# Reading a minibinder interface on a DUF1934 protein

A phenylalanine, set in a loop between a glycine and an arginine, is the landmark of this site on a DUF1934 domain-containing protein from Pseudomonas. Beside it lie a second loop and strands bearing both charged and hydrophobic side chains.

Target sequence: MRAHEACDGLKDKKTFIATKNGSPLFETDLITVDNQSTYIIIEGSYRLGFREGQSIRLVIDRSTPDGEQTFVPNQRLREVFYLSMAGKHYAKAGTFNSTLDNINLKYRLNFKLTFNTHAEDIEVDLVIP

Starting binder, 68 residues: VLLSFERKLVDFFRKKYPDDSGEIESMFERIEKASSDEDKEKALRELIKTNRRFLEFWQVFFEALAAQ

Backbone model:
Amino acid sequence: MRAHEACDGLKDKKTFIATKNGSPLFETDLITVDNQSTYIIIEGSYRLGFREGQSIRLVIDRSTPDGEQTFVPNQRLREVFYLSMAGKHYAKAGTFNSTLDNINLKYRLNFKLTFNTHAEDIEVDLVIP
Amino acid sequence: VLLSFERKLVDFFRKKYPDDSGEIESMFERIEKASSDEDKEKALRELIKTNRRFLEFWQVFFEALAAQ
Repeated sequence: MRAHEACDGLKDKKTFIATKNGSPLFETDLITVDNQSTYIIIEGSYRLGFREGQSIRLVIDRSTPDGEQTFVPNQRLREVFYLSMAGKHYAKAGTFNSTLDNINLKYRLNFKLTFNTHAEDIEVDLVIP
Repeated sequence: VLLSFERKLVDFFRKKYPDDSGEIESMFERIEKASSDEDKEKALRELIKTNRRFLEFWQVFFEALAAQ
């Protein structure tokens, strides 16, 4: 098998992988991308319609520079929330790394964000090819 | 008799968006009558793919359940 063919097959699939405090939280292929003029809305959802249902939604400005940055609410990566049976919780702090190809609408994001005062760190790695 | 989670989901949507009909109602029937979690999840994924409003509803529904 040629390495180029394997890589080409993987480039066509959206991925969304979430961990919480270093342990698996969910992985999903139910990923929606809303490409607006100023920002991008991406949401990964797991087992919607079940009590175990979870989702993580983010809003990122298209002008966000590539690379690693500190997460500051309402700037660049403007908001991230985690939704579960416990409710909706917004990210408060952390870091993210993004690469935004606004011409081809292809995005890579990795973030590690704290969602409450108990230092619950949720890390997401996502690819929109 | 306690309502199943999927019955609660369907009932809540019907109350929230009473004027929606057509394909959504046929998919809700599939969800209510699903004999397995696999069939239920398949129906819900099809609903989400064809009706973006359902994603917004899901958020509202989960928030309502968490408040109870």

All structures and outcomes here are computed, with a model's assessment of the interface standing in for any measurement. Each candidate makes substitutions in the binder and is compared with the best design so far.

## The phenylalanine loop and its surroundings

What follows from Lys40His, Arg45Gln and Gln59Asn together? Lys40 hydrogen-bonds to the target's Gly49 backbone and touches Phe50, Arg45 pairs with target Asp29, and Gln59 rests on target Phe81, Leu83 and Lys88.

Result: The candidate comes out behind in the prediction, with no reliable placement on the target. Lost charge or shorter reach may be responsible, but the substitutions cannot be separated.

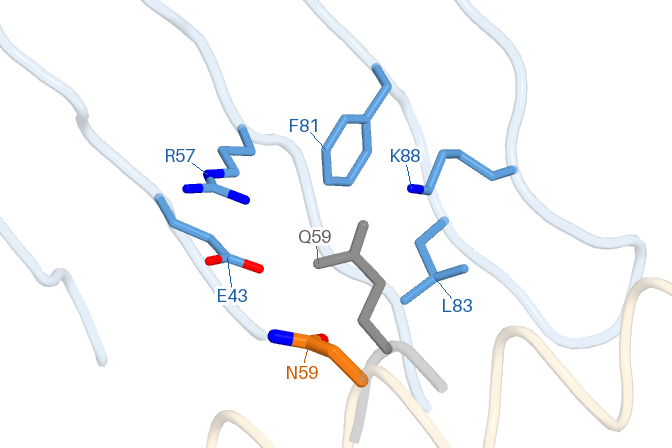
Gln59Asn, overlaid on the earlier pose near target Phe81, Leu83 and Lys88, with the old side chain gray, the new one orange and target residues blue. These views use one predicted model apiece and draw its polar contacts as dashes; some don't hold up in repeat predictions, and the text doesn't count them.

How do Lys49Arg and Phe62Tyr fare? Lys49, in helix 3, has no lasting contact; Phe62, in helix 4, lies against target Gly53, Leu83, Ser84 and Met85.

Result: The pair is predicted to boost binding greatly and is carried forward. Arg49 reaches target Leu30. Tyr62 keeps the ring's contacts, adds target Leu48 and hydrogen-bonds to the backbone of Gly49 and Phe50. Its hydroxyl plausibly anchors that loop, though either substitution could contribute.

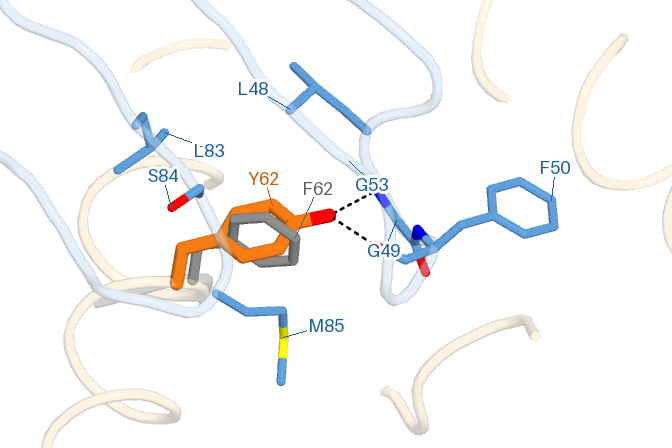
Phe62Tyr among target Leu48, Gly49, Phe50, Gly53, Leu83, Ser84 and Met85.

Does Leu44Ile matter, given that this helix 3 leucine only grazes target Leu48, Gly49 and Phe50?

Result: It outperforms in silico and is kept. Ile44 settles against target Leu48, suggesting that its earlier branch point fits better, although the binder's first three residues lose loop contacts.

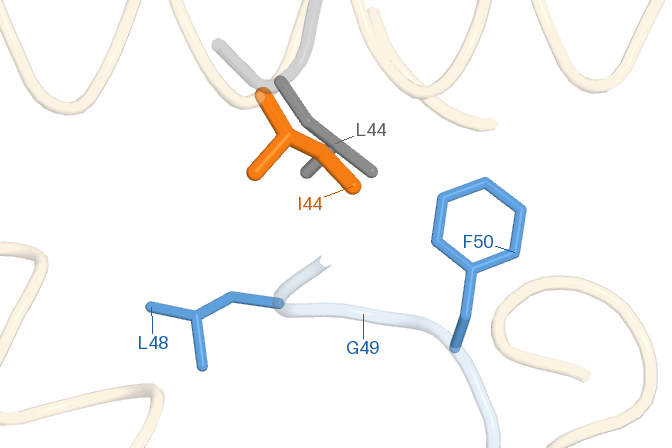
Leu44Ile beside target Leu48, Gly49 and Phe50.

What about Leu2Lys with Tyr62Asp? Leu2 has no stable contact, while Tyr62 bridges the target's Phe50 and Met85 loops.

Result: The candidate falls far behind in the prediction, and no dependable pose emerges. A short, charged aspartate probably cannot replace a ring in this largely hydrophobic spot, though Lys2 is not tested alone.

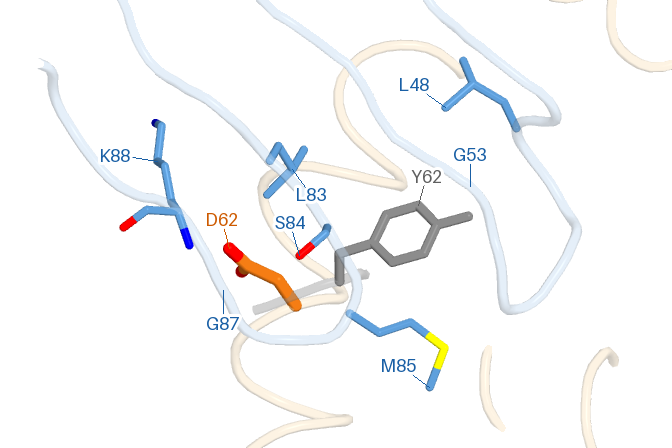
Tyr62Asp near target Leu48, Gly53, Leu83 and Met85.

## Helix 4 and the strand surface

What does Gln59His do? The glutamine touches target Phe81 and Leu83 and hydrogen-bonds to Lys88.

Result: The substitution is predicted to be helpful and joins the best design so far. His59 retains both hydrophobic contacts and hydrogen-bonds to target Glu43 instead. A ring that can both pack and donate a hydrogen bond seems suited to this mixed surface.

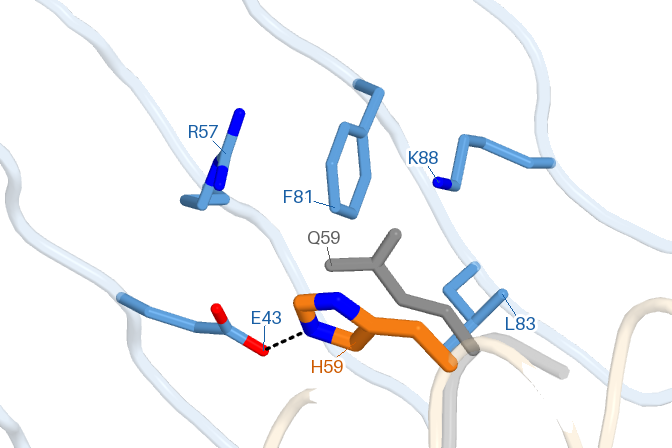
Gln59His with target Glu43, Phe81, Leu83 and Lys88.

Is anything at stake in Glu56Asp, when Glu56 makes no persistent target contact?

Result: It underperforms badly in silico. Asp56 just brushes target Arg57, while binder Arg49 loses contacts with target Asp29 and Leu30, and binder Arg52 with Asp34. Local contacts do not explain so large an effect; aspartate's weaker helix preference may contribute.

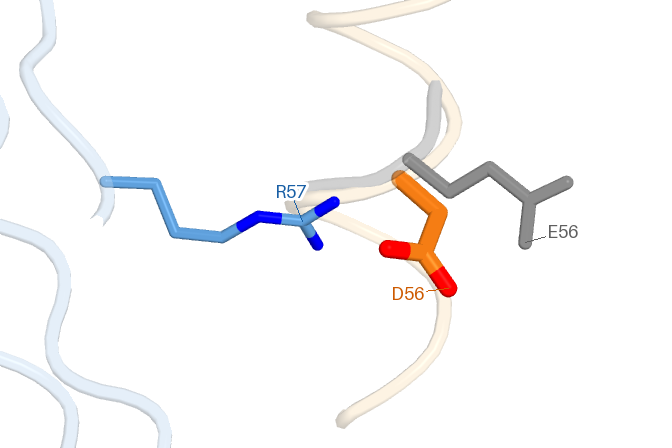
Glu56Asp near target Arg57.

## Across the two loops

How do Asp37Glu, Lys40Gln and Glu63Val work together? Asp37 and Lys40 touch target Phe50, Lys40 also bonds to the Gly49 backbone, and Glu63 forms a salt bridge with target Lys88.

Result: The trio comes out ahead in the prediction and is retained. Glu37 gains a salt bridge with target Arg47, Gln40 barely reaches Phe50, and Val63 rests against Lys88. Binder Leu3 forms a backbone hydrogen bond with target Gly49. Glutamate's extra reach may help, but credit cannot be divided.

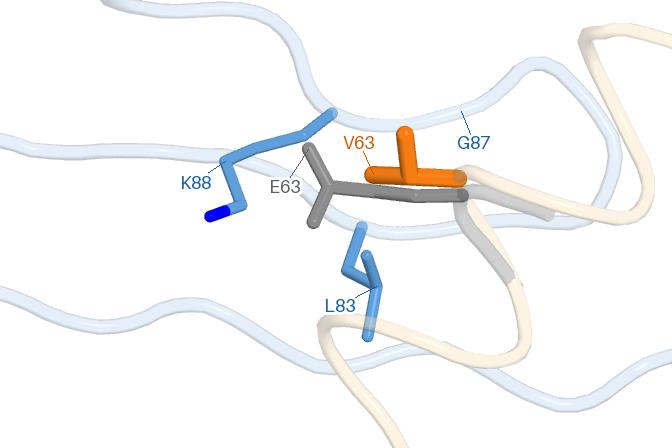
Glu63Val beside target Leu83, Gly87 and Lys88.

What happens with Tyr62Trp? The tyrosine packs between the loops and bonds to the target backbone at Gly49 and Phe50.

Result: Tryptophan is predicted to diminish binding sharply. It contacts the same five side positions, target Leu48, Gly53, Leu83, Ser84 and Met85, but loses the hydrogen bonds, and binder Leu2 and Leu3 lose loop contacts. Added bulk apparently cannot replace a well-placed hydroxyl.

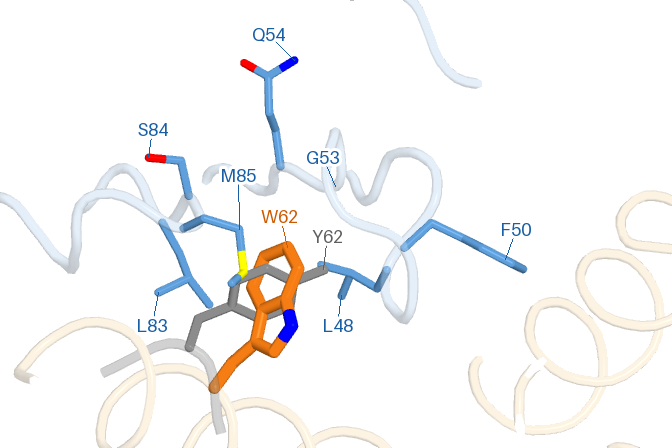
Tyr62Trp among target Leu48, Phe50, Gly53, Leu83 and Met85.

Where do Glu37Lys, Ile44Glu and Tyr62Phe lead? The existing residues engage target Arg47 and Phe50, Leu48, and both loops, respectively.

Result: This candidate lands far behind in the prediction, without a trustworthy pose. Each change is suspect: lysine could repel target Arg47, glutamate puts charge beside Leu48, and phenylalanine lacks the hydroxyl.

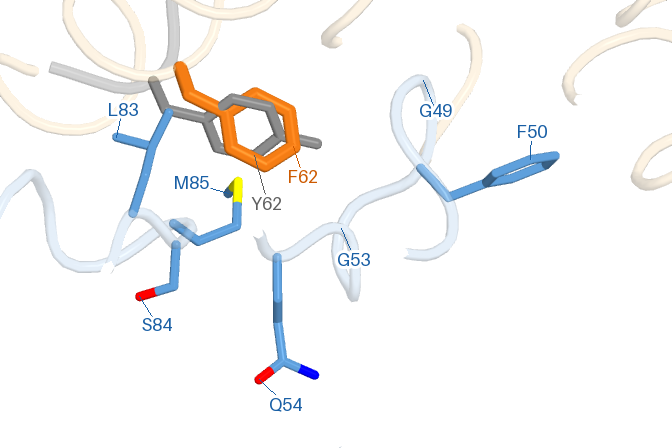
Tyr62Phe near target Gly49, Phe50, Gly53, Leu83 and Met85.

Does Leu65Lys alter things? This helix 4 leucine makes only glancing contact with target Met85.

Result: The change is predicted to be harmless but brings no gain, so leucine stays. Lys65 lies along target Met85, presumably using its hydrocarbon stem at a tolerant edge.

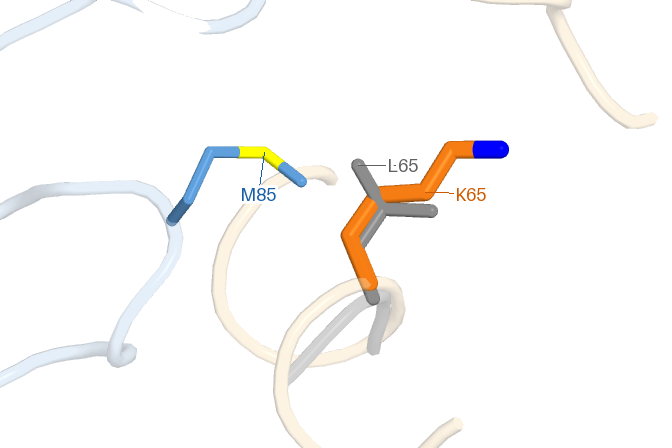
Leu65Lys next to target Met85.

## The aspartate patch and the loop's rim

What comes of Gln40Val, Arg52Asn and Ala66Thr? Gln40 skims target Phe50, Arg52 touches target Thr32 and pairs with Asp34, and Ala66 meets target Ala86.

Result: The combination underperforms in silico. Val40 packs against Phe50 and Thr66 against Ala86, while Asn52 keeps only Thr32. No substitution is isolated, and all three new residues favor helices less than those they replace, which may matter.

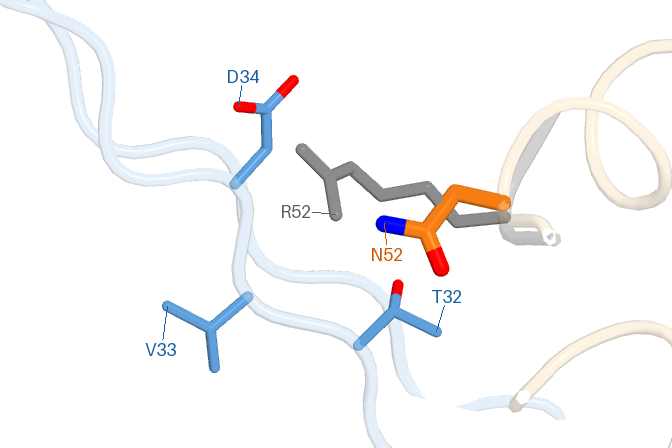
Arg52Asn facing target Thr32, Val33 and Asp34.

How does the binder take Arg14Gly with Trp58Ile? Arg14, in helix 1, has no regular target contact; Trp58 covers target Leu48 and Gly49.

Result: The pair is predicted to be harmful. Ile58 touches only Leu48, and Gly14 still makes no contact. The smaller side chain may leave the loop less covered, or glycine may loosen helix 1.

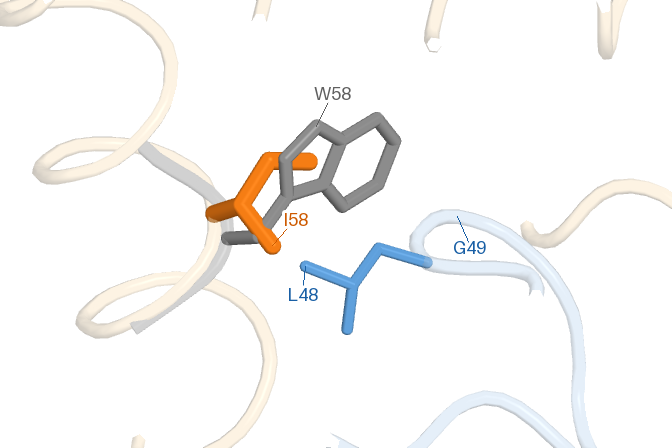
Trp58Ile beside target Leu48 and Gly49.

What is the effect of Arg45Lys, where the arginine pairs with target Asp29 and touches Leu30?

Result: The prediction is essentially level, and arginine remains. Lys45 preserves both contacts, suggesting that either long, positive side chain will serve.

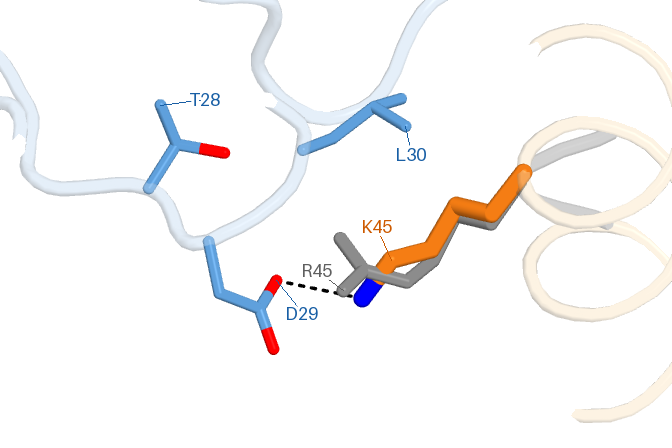
Arg45Lys with target Thr28, Asp29 and Leu30.

What about Leu2Pro and Tyr17Ala? Leu2 now rests on target Gly49 and Phe50, whereas Tyr17, in a binder loop, has no sustained target contact.

Result: Together they are predicted to diminish binding substantially. Neither new residue holds a contact, and binder Leu3 loses its backbone bond to target Gly49. Proline may distort that stretch, though removing Tyr17 could also disturb the binder's fold.

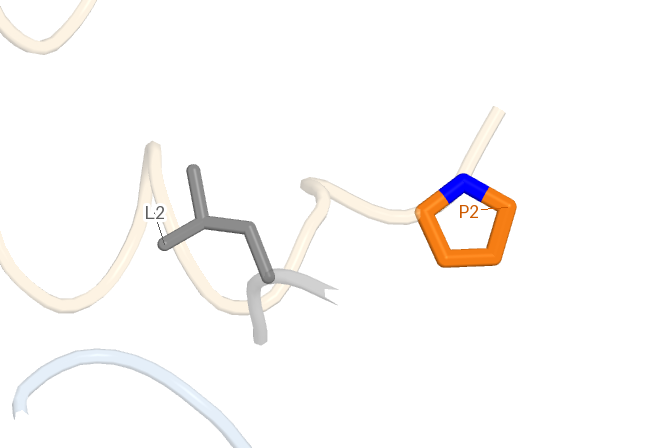
Leu2Pro, with the old binder overlaid on the new pose and no target residue near enough to draw.

How do Val1Ala, Glu37Lys and Arg52Tyr fare? Val1 grazes target Phe50 and Arg51, Glu37 pairs with target Arg47, and Arg52 contacts target Thr32 and Asp34.

Result: The candidate underperforms severely in silico, with no credible pose. Charge reversal opposite target Arg47 is a plausible cause, though three changes leave it uncertain.

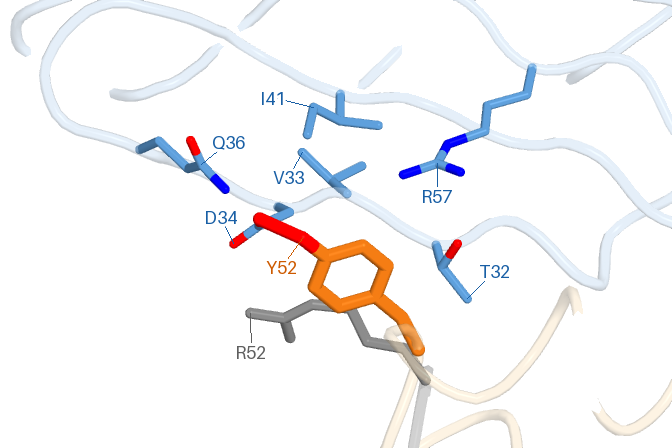
Arg52Tyr near target Thr32, Val33, Asp34, Ile41 and Arg57.

What does Arg52Tyr do alone, replacing the arginine that touches target Thr32 and forms a salt bridge with Asp34?

Result: It is predicted to be neutral and is not adopted. Tyr52 packs against target Asp34, so the salt bridge appears dispensable. The preceding candidate's loss therefore points toward Glu37Lys or Val1Ala.

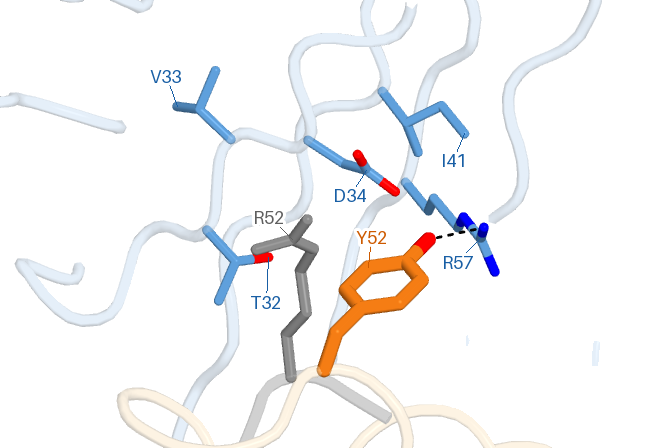
Arg52Tyr alone, with target Thr32, Val33, Asp34, Ile41 and Arg57.

## The whole interface

The best design overall carries Asp37Glu, Lys40Gln, Leu44Ile, Lys49Arg, Gln59His, Phe62Tyr and Glu63Val. It comes out far ahead of the start in the prediction, with a confidently modelled interface.

Final binder: VLLSFERKLVDFFRKKYPDDSGEIESMFERIEKASSEEDQEKAIRELIRTNRRFLEFWHVFYVALAAQ

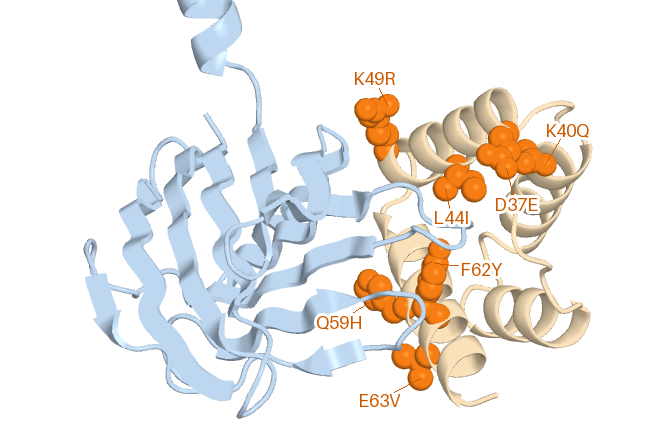
The final complex, with the target pale blue, the binder pale orange and side chains that differ from the start as orange spheres.

The predictions favor a binder that holds the target's Leu48–Phe50 loop from several sides. Tyrosine at binder position 62 supplies both packing and backbone hydrogen bonds. Isoleucine at 44 and tryptophan at 58 cover target Leu48, while Leu2 and Leu3 lie along the loop.

Around this center, they favor glutamate at 37 opposite target Arg47, histidine at 59 between target Glu43 and Phe81, and positive side chains toward target Asp29: arginine or lysine at 45, and arginine at 49. Position 52 tolerates tyrosine, and 65 tolerates lysine.

The clearest things to avoid are tryptophan at 62 and aspartate at 56, each strongly disfavored alone. Lysine at 37, glutamate at 44, aspartate at 62 and proline at 2 also look risky, though each is seen only alongside other substitutions.